# Mutating a minibinder against UPF0102 protein D6795_19625

The target is the bacterial UPF0102 protein D6795_19625.

Target sequence: MQGKGQSLGRMGEERAVAYLERGGYEIVARNYRIRSGEIDIIARKGGILVFVEVKTRRSRTFGSGEESIDRAKQRQIAKTAAHYLQTLPPLERDIRFDVITVQISEGDVWISHIPDAFSTPEGTFYG

Starting binder: MLFYVTLYFPEGPNGKPFILEPVTESEESYRRALRAAEALFAAMRERGLKRVDPEAAMEAFKRIFASGSVEEAVEILRAAR

Folding the sequences together gives this model.
């Protein structure tokens, strides 16, 4: 199936949202953007605020070495999350960074969810 | 109507768990996904494959789902170790 890419990312995000909702997550925000970064989905479950990066692709690109998020992208996501947190009441919160990969092939959807895929960059804090 | 099968892997990279969730739109595809999941985990147990790469696990599952070949799926899991 040859896609234009026009709606591929949107389809992947919609599938990730549905997946999270089935898992009991509340969707708090989508496509949260600042000048230097963006977060695809912000969700919440069990007192944990989860910042989710969604990777959407076709099966033929599967296994091409794009399974992880490089450090530059991790820093961008972490900065964006920090900005988002500043907009909230000053309450202590547990946060987590997840990756969801959505493969769309021939109408089928294949979801991979890696909870706690990375941590905030080193040198930030104790505890 | 959507049907989904949840595959929970307790040991992924760095020892952390991960989840695969095929989503199907028919009862036939759902039953096939269930059989593929059972075959994949049975093969993993039989061969002592505990820690697997998420991308390899997804590809191995899809191979069984498409063709039924457990042998090809095991090859995929082993090649990514």
């Amino acid at each position: 199936m040859q896609g234009k890419g026009q709606s591929l990312g949107r389809m992947g995000e919609e599938r990730a949202v549905a997946y999270l909702e089935r898992g009991g997550y509340e969707i708090v925000a989508r496509n949260y953007r600042i000048r230097s970064g963006e977060i695809d989905i912000i969700a919440r479950k069990g007192g944990i605020l989860v910042f989710v990066e969604v990777k959407t692709r076709r099966s033929r690109t599967f296994g091409s070495g794009e399974e992880s998020i490089d450090r530059a992208k991790q820093r961008q996501i972490a900065k964006t999350a920090a900005h988002y947190l500043q907009t909230l009441p000053p309450l202590e919160r547990d946060i987590r960074f997840d990756v969801i990969t959505v493969q769309i092939s021939e109408g089928d959807v294949w979801i991979s969810h890696i909870p706690d895929a990375f941590s905030t960059p080193e040198g930030t804090f104790y505890g | 109507m959507l049907f989904y099968v949840t595959l929970y892997f307790p040991e992924g990279p760095n020892g952390k768990p991960f989840i695969l969730e095929p989503v199907t739109e028919s009862e036939e595809s759902y039953r096939r996904a269930l059989r593929a999941a059972e075959a994949l985990f049975a093969a993993m147990r039989e061969r002592g494959l505990k820690r697997v790469d998420p991308e390899a696990a997804m590809e191995a599952f899809k191979r069984i789902f498409a063709s039924g070949s457990v042998e090809e799926a095991v090859e995929i899991l082993r090649a990514a170790r």

All structures and binding outcomes here are computational predictions, and none has been measured.

## Step 1: L20W, V23M

Each step mutates the parent, the best binder so far. In the starting design's second strand, Leu20 rests on target Ser112, while Val23 packs against target Val109 and shares a backbone hydrogen bond with it.

The computed result is much weaker binding, so both mutations are dropped. No reliable bound structure emerges, though larger side chains may crowd the paired strands.

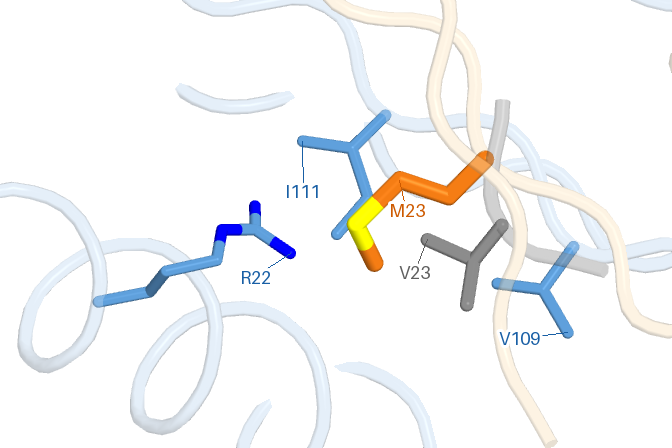
V23M near target Arg22, Val109 and Ile111, with the old side chain gray, the new one orange and target residues blue. Only one of the repeated predictions is pictured each time, with dashes for its possible hydrogen bonds; the text follows the consensus of the predictions, so the two can differ.

## Step 2: L2V, Y4V, L20M, V23I

Binder Leu2 grazes target Arg15, and Tyr4, in the first strand, lies against target Arg22. Leu20 and Val23 meet target Ser112 and Val109.

These mutations are expected to lower affinity sharply, and the parent stays. The binder's placement is uncertain; valine may be too short to replace tyrosine against the arginine.

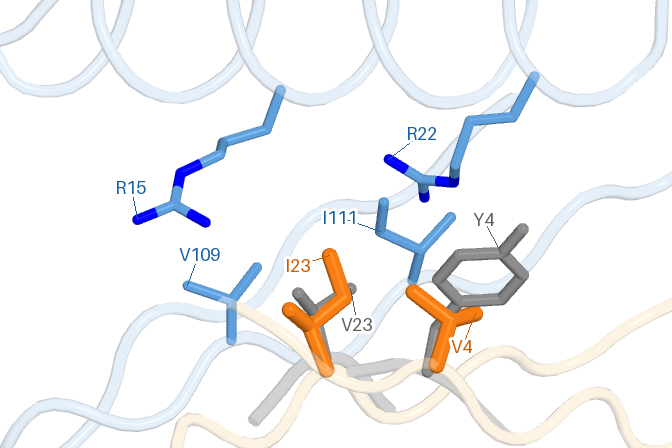
V23I and Y4V with target Arg15, Arg22, Val109 and Ile111.

## Step 3: L2K, L20W, D53R, M58V

Binder Leu2 and Leu20 change again, along with loop residue Asp53, near the like-charged target Glu67, and Met58, which reaches from the second helix to target Trp110, Ile111 and Ser112.

With these built in, the target is predicted to find a far looser partner, and the set is discarded. Arg53 could in principle attract target Glu67, but there is no trustworthy complex to inspect.

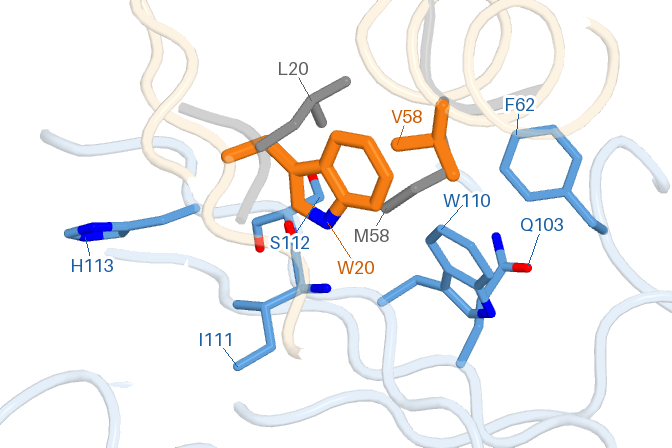
M58V and L20W laid onto the parent's pose, near target Trp110, Ile111 and Ser112.

## Step 4: Y4F, E21L, E59Q, K62M

Binder Tyr4 touches target Arg22. Strand residue Glu21 forms a salt bridge with that arginine, packs on target Tyr19 and bonds to the backbone of target Ile111. In the second helix, Glu59 brushes target Phe62, and Lys62 hydrogen-bonds to target Gln103 while lying on Trp110.

Predicted affinity falls steeply, leaving the parent in place. The pose is unresolved, but leucine and methionine cannot supply the polar interactions they replace.

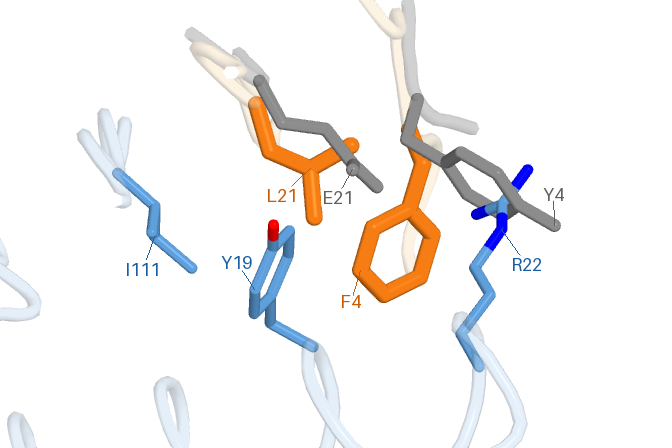
E21L and Y4F beside target Tyr19, Arg22 and Ile111.

## Step 5: V23M, M58V

Binder Val23 pairs with target Val109, and Met58 covers target Trp110 through Ser112.

In the prediction, the pair seems to hurt and is rejected. Without a dependable pose, neither mutation can be singled out, although valine has less reach than methionine and suits helices less well.

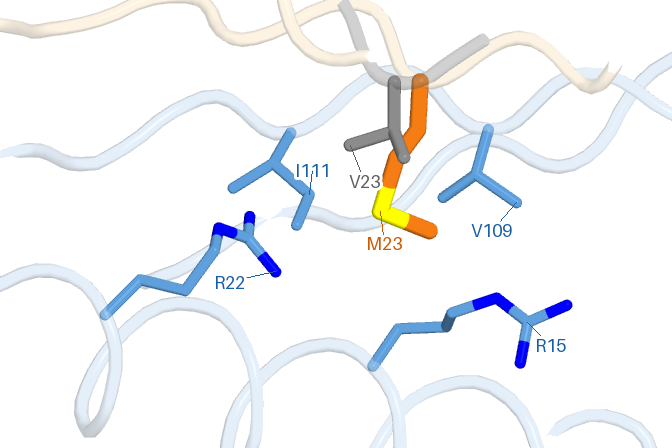
V23M with target Arg15, Arg22, Val109 and Ile111.

## Step 6: L2I, L20A, E21D, K62L

Binder Leu2 skims target Arg15, Leu20 covers target Ser112, Glu21 bridges to target Arg22, and Lys62 contacts target Gln103 and Trp110.

Binding is computed to be far weaker, so nothing carries forward. No convincing complex forms. Aspartate keeps the negative charge but may be too short for the salt bridge.

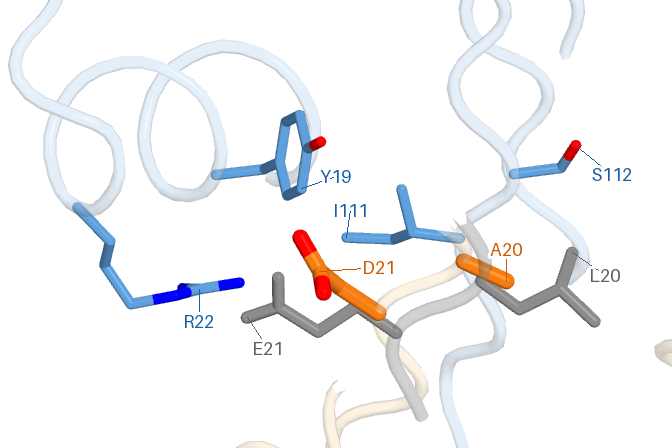
E21D and L20A placed on the parent's pose, with target Tyr19, Arg22, Ile111 and Ser112.

## Step 7: P17K, V23F, D53E, E55N

Binder Pro17, in a loop, grazes target Pro115, Val23 pairs with target Val109, and Asp53 is near target Glu67. Helical Glu55 also lies against that glutamate, while bonding to target Arg57 and the Gly63 backbone.

The set is expected to cut affinity heavily and is dropped. The binding mode is uncertain; losing the salt bridge and crowding the strand with phenylalanine are both possible causes.

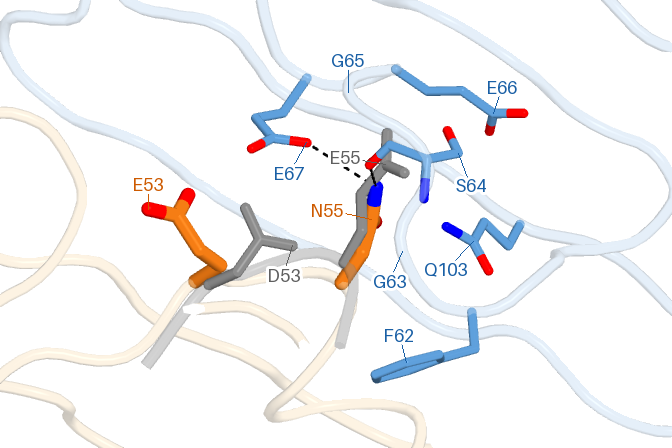
E55N and D53E beside target Phe62 through Glu67.

## Step 8: L2F, P17A, A56Q, F61P

Binder Leu2, Pro17 and Ala56 lightly touch target Arg15, Pro115 and Phe62, respectively. Phe61, in the second helix, packs against target Trp110.

The modelled target finds this variant a looser partner, so the parent stands. No pose is reliable, but proline lacks a backbone NH and could disrupt the helix.

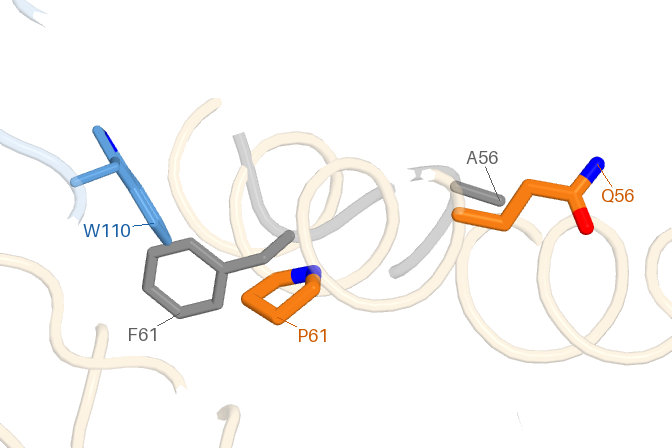
F61P and A56Q with target Trp110.

## Step 9: T6R, P22V, F61A, K62S

Binder Thr6, in the first strand, makes no steady contact. Pro22, in the second strand, joins Phe61 and Lys62 against target Trp110, and Lys62 also bonds to target Gln103.

Predicted affinity rises greatly, and this variant becomes the parent. Val22, Ala61 and Ser62 all still touch target Trp110, but the Gln103 bond disappears and Arg6 sits near the like-charged target Arg22. These contacts do not explain the gain. Valine plausibly makes a more regular strand than proline, though no variant isolates it.

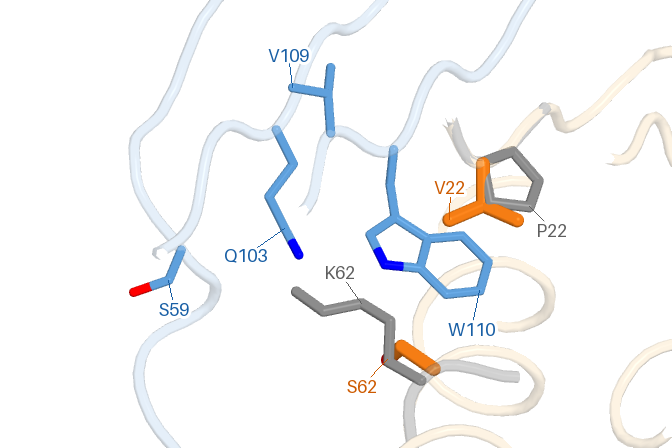
K62S and P22V near target Gln103, Val109 and Trp110.

## Step 10: Y4Q, R6H, P54Y, E55H

Binder Tyr4 and Arg6 lie by target Arg22. In the second helix, Pro54 packs on target Ile114, and Glu55 bonds to target Arg57 and the Glu66 backbone.

By the prediction, these mutations seem to hurt, and they are not kept. Gln4 retains its contact, His6 grazes target Tyr19, Tyr54 adds target Glu67, and His55 meets target Gly63 and Ser64. The Arg57 salt bridge is gone, and binder Met58 and Glu59 lose packing on target Ile111 and Arg60, suggesting that the new rings unsettle the helix.

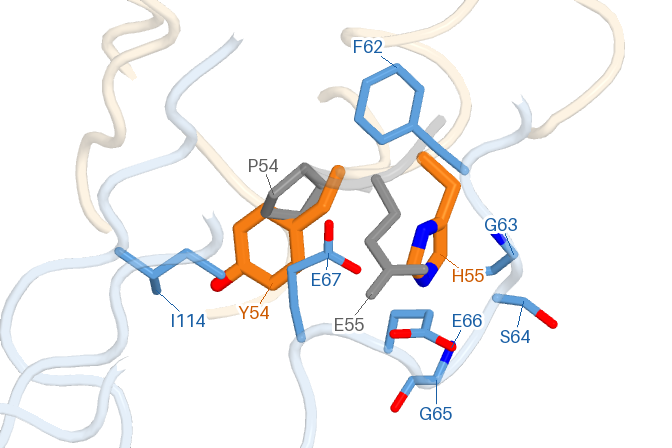
E55H and P54Y near target Gly63, Ser64, Glu67 and Ile114.

## Step 11: P17R, E21V, E59D, A61V

Binder Pro17 brushes target Pro115, and Ala61 touches target Trp110. Glu21 and Glu59 form salt bridges with target Arg22 and Arg60, respectively.

The calculation gives much weaker binding, and the parent is retained. Arg17 makes only glancing contacts, Val61 stays on target Trp110, and Asp59 switches to target Arg57. Val21 keeps the backbone bond and packing but loses the salt bridge, a likely cost.

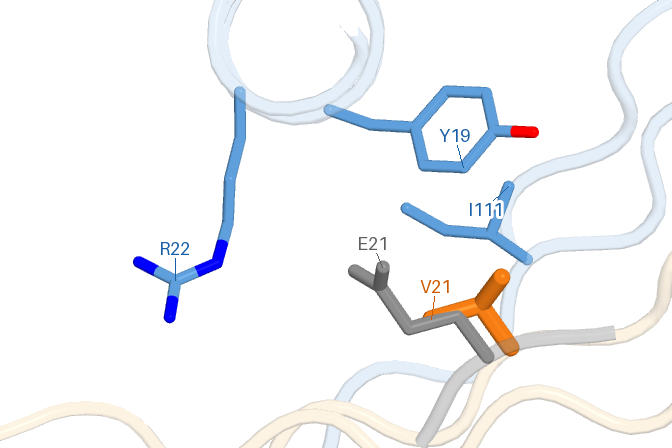
E21V with target Tyr19, Arg22 and Ile111.

## Step 12: I19T, S62Q

Binder Ile19, in the second strand, packs on target Tyr19 and pairs with the backbone of target His113. Helical Ser62 touches target Trp110.

The pair is expected to raise affinity, and both mutations enter the parent. Thr19 gives up the packing but preserves the backbone bond; like isoleucine, it is branched and suits strands. Gln62 stays on target Trp110 and hydrogen-bonds to target Arg60. Its longer polar side chain may help, though the two effects cannot be separated.

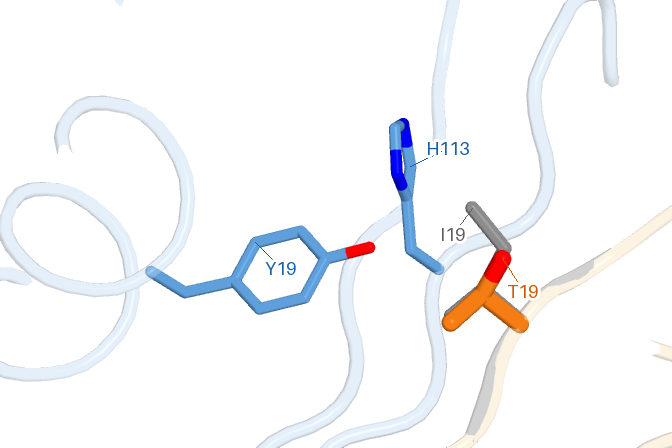
I19T beside target Tyr19 and His113.

## Step 13: Y4R, F18M, L20A, E21K

Binder Tyr4 and Glu21 both engage target Arg22. Along the second strand, Phe18 and Leu20 cover target Ile114 and Ser112.

So altered, the binder is predicted to be a much looser partner and is set aside. No credible pose remains, but two new positive charges near target Arg22 would probably repel it.

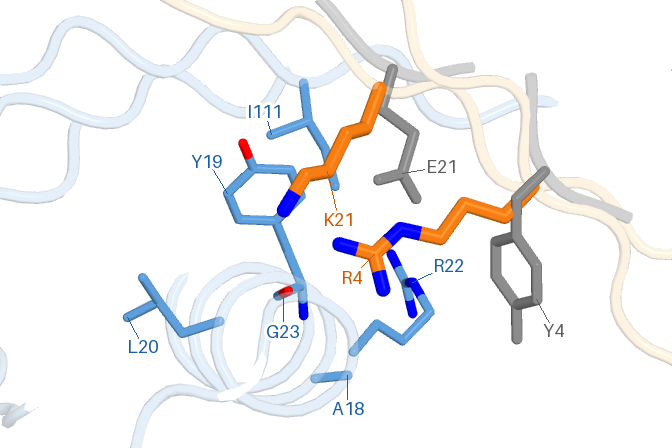
E21K and Y4R laid onto the parent's pose, near target Tyr19, Arg22 and Ile111.

## Step 14: Y4K, F18A, L20V, P54A

Binder Tyr4 lies on target Arg22, Leu20 on target Ser112, and both Phe18 and Pro54 on target Ile114.

Predicted affinity drops sharply, so the parent stays. Val20 and Ala54 keep their partners, but Ala18 loses target Ile114 and Lys4 brings like charge to target Arg22. Binder Pro13 reaches target Ile114, Glu55 trades target Arg57 for Lys55 and Thr101, and Phe65 leaves target Asp108. The new contacts apparently cannot offset lost packing and repulsion.

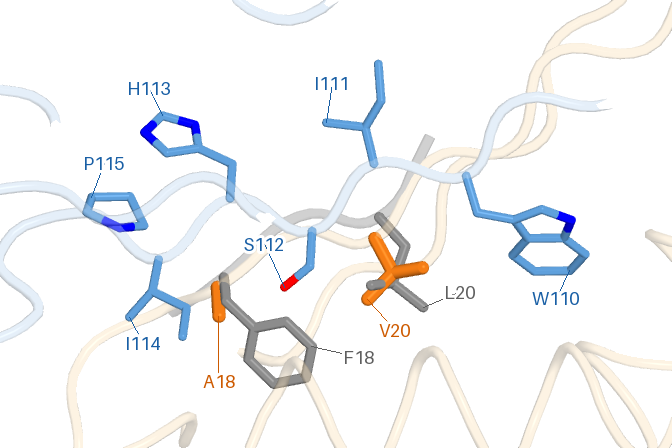
L20V and F18A along target Trp110 through Pro115.

## Step 15: E21I, V23S, Q62N, F65Y

Binder Glu21 and Val23 pair with the backbones of target Ile111 and Val109, and Glu21 also bridges to target Arg22. Helical Gln62 and Phe65 share target Trp110, while touching target Arg60 and Asp108, respectively.

In the model, these mutations seem to hurt badly, and they are discarded. The binder shifts: Ile21 now pairs with target His113 and Ser23 with target Ile111, a slip of two residues. Asn62 and Tyr65 find new hydrogen bonds, but the Arg22 salt bridge is lost. That bridge may help hold the strands in register.

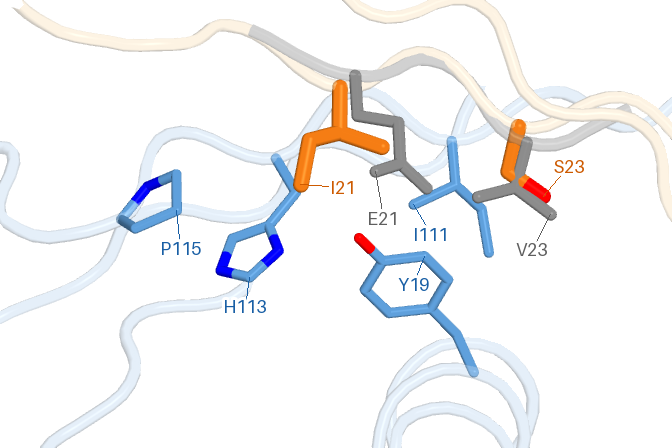
E21I and V23S with the parent laid onto the new pose, beside target Tyr19, Ile111, His113 and Pro115.

## Step 16: R6K, S29T, A37Q, A61F

Binder Arg6 is near target Arg22. In the first helix, Ser29 grazes target Asp108 and Ala37 has no steady contact. Ala61 touches target Trp110.

The computed outcome is tighter binding, making this the parent. Lys6 brushes target Tyr19 without crowding Arg22, Phe61 returns a ring to target Trp110, and Thr29 and Gln37 change little. Binder Thr24 and Gln62 gain hydrogen bonds to target Asp108 and Gln103, while Glu55, Met58 and Phe65 lose target Arg57, Ser112 and Asp108, respectively. Reduced repulsion and fuller packing may both contribute.

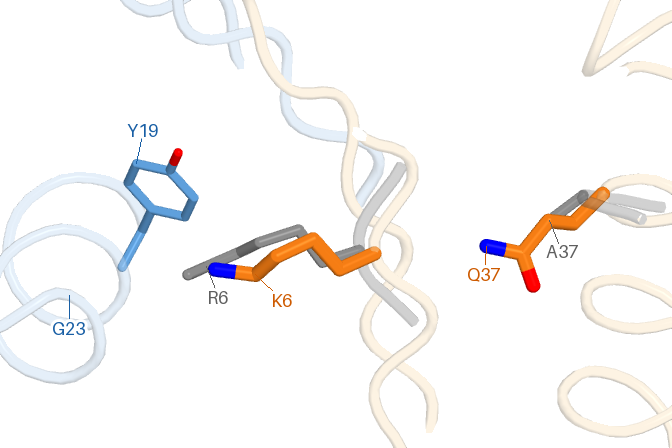
R6K and A37Q with target Tyr19 and Gly23.

## Step 17: E21F, E55T, M58W, E59T

Binder Glu21 bridges to target Arg22, Glu55 lies against target Glu67, Met58 rests on target Trp110, and Glu59 skims target Thr61 through Gly63.

These mutations are expected to lower affinity greatly and are rejected. Phe21 adds packing on target Ile111, Trp58 spreads across more of the target's sheet, Thr55 removes a like-charge pairing, and Thr59 hardly makes contact. Yet the Arg22 salt bridge and binder Gln62's bond to target Gln103 vanish, which may outweigh the extra packing.

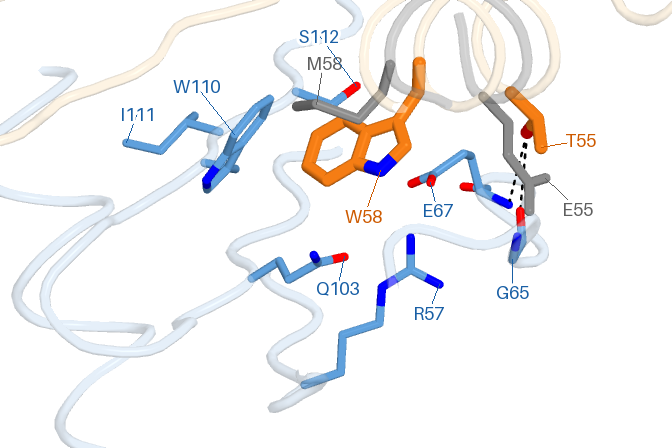
E55T and M58W near target Glu67, Gln103, Trp110 and Ser112.

## The final design

The best design comes from step 16 and is predicted to bind far better than the start, with a confidently modelled interface. It carries T6K, I19T, P22V, S29T, A37Q and K62Q.

Final binder: MLFYVKLYFPEGPNGKPFTLEVVTESEETYRRALRAQEALFAAMRERGLKRVDPEAAMEAFQRIFASGSVEEAVEILRAAR

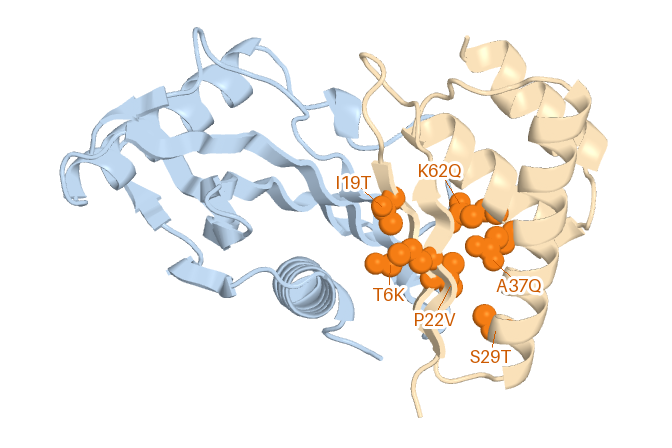
The final complex, with the target pale blue, the binder pale orange and side chains that differ from the start as orange spheres.

## What this target wants

The predictions favor a binder strand whose residues 19, 21 and 23 pair with the backbones of target His113, Ile111 and Val109. Branched residues at binder positions 19, 22 and 23 suit this arrangement. Glutamate at 21 complements target Arg22, and every variant replacing it fares worse, although mutations always come in groups.

The models also favor nonpolar cover for the target's sheet: binder Phe18 and Pro54 on Ile114, Leu20 on Ser112, and Val22, Met58, Phe61 and Phe65 around Trp110. Alanine is tolerated at binder position 61. Polar partners complete the interface, with binder Lys16 at target Asp116, Thr24 at target Asp108 and Gln62 at target Gln103, while binder Tyr4 packs on target Arg22.

The predictions argue against positive charge at binder positions 4 and 21, resizing the side chains at 20, 23 and 58, and proline within the second helix.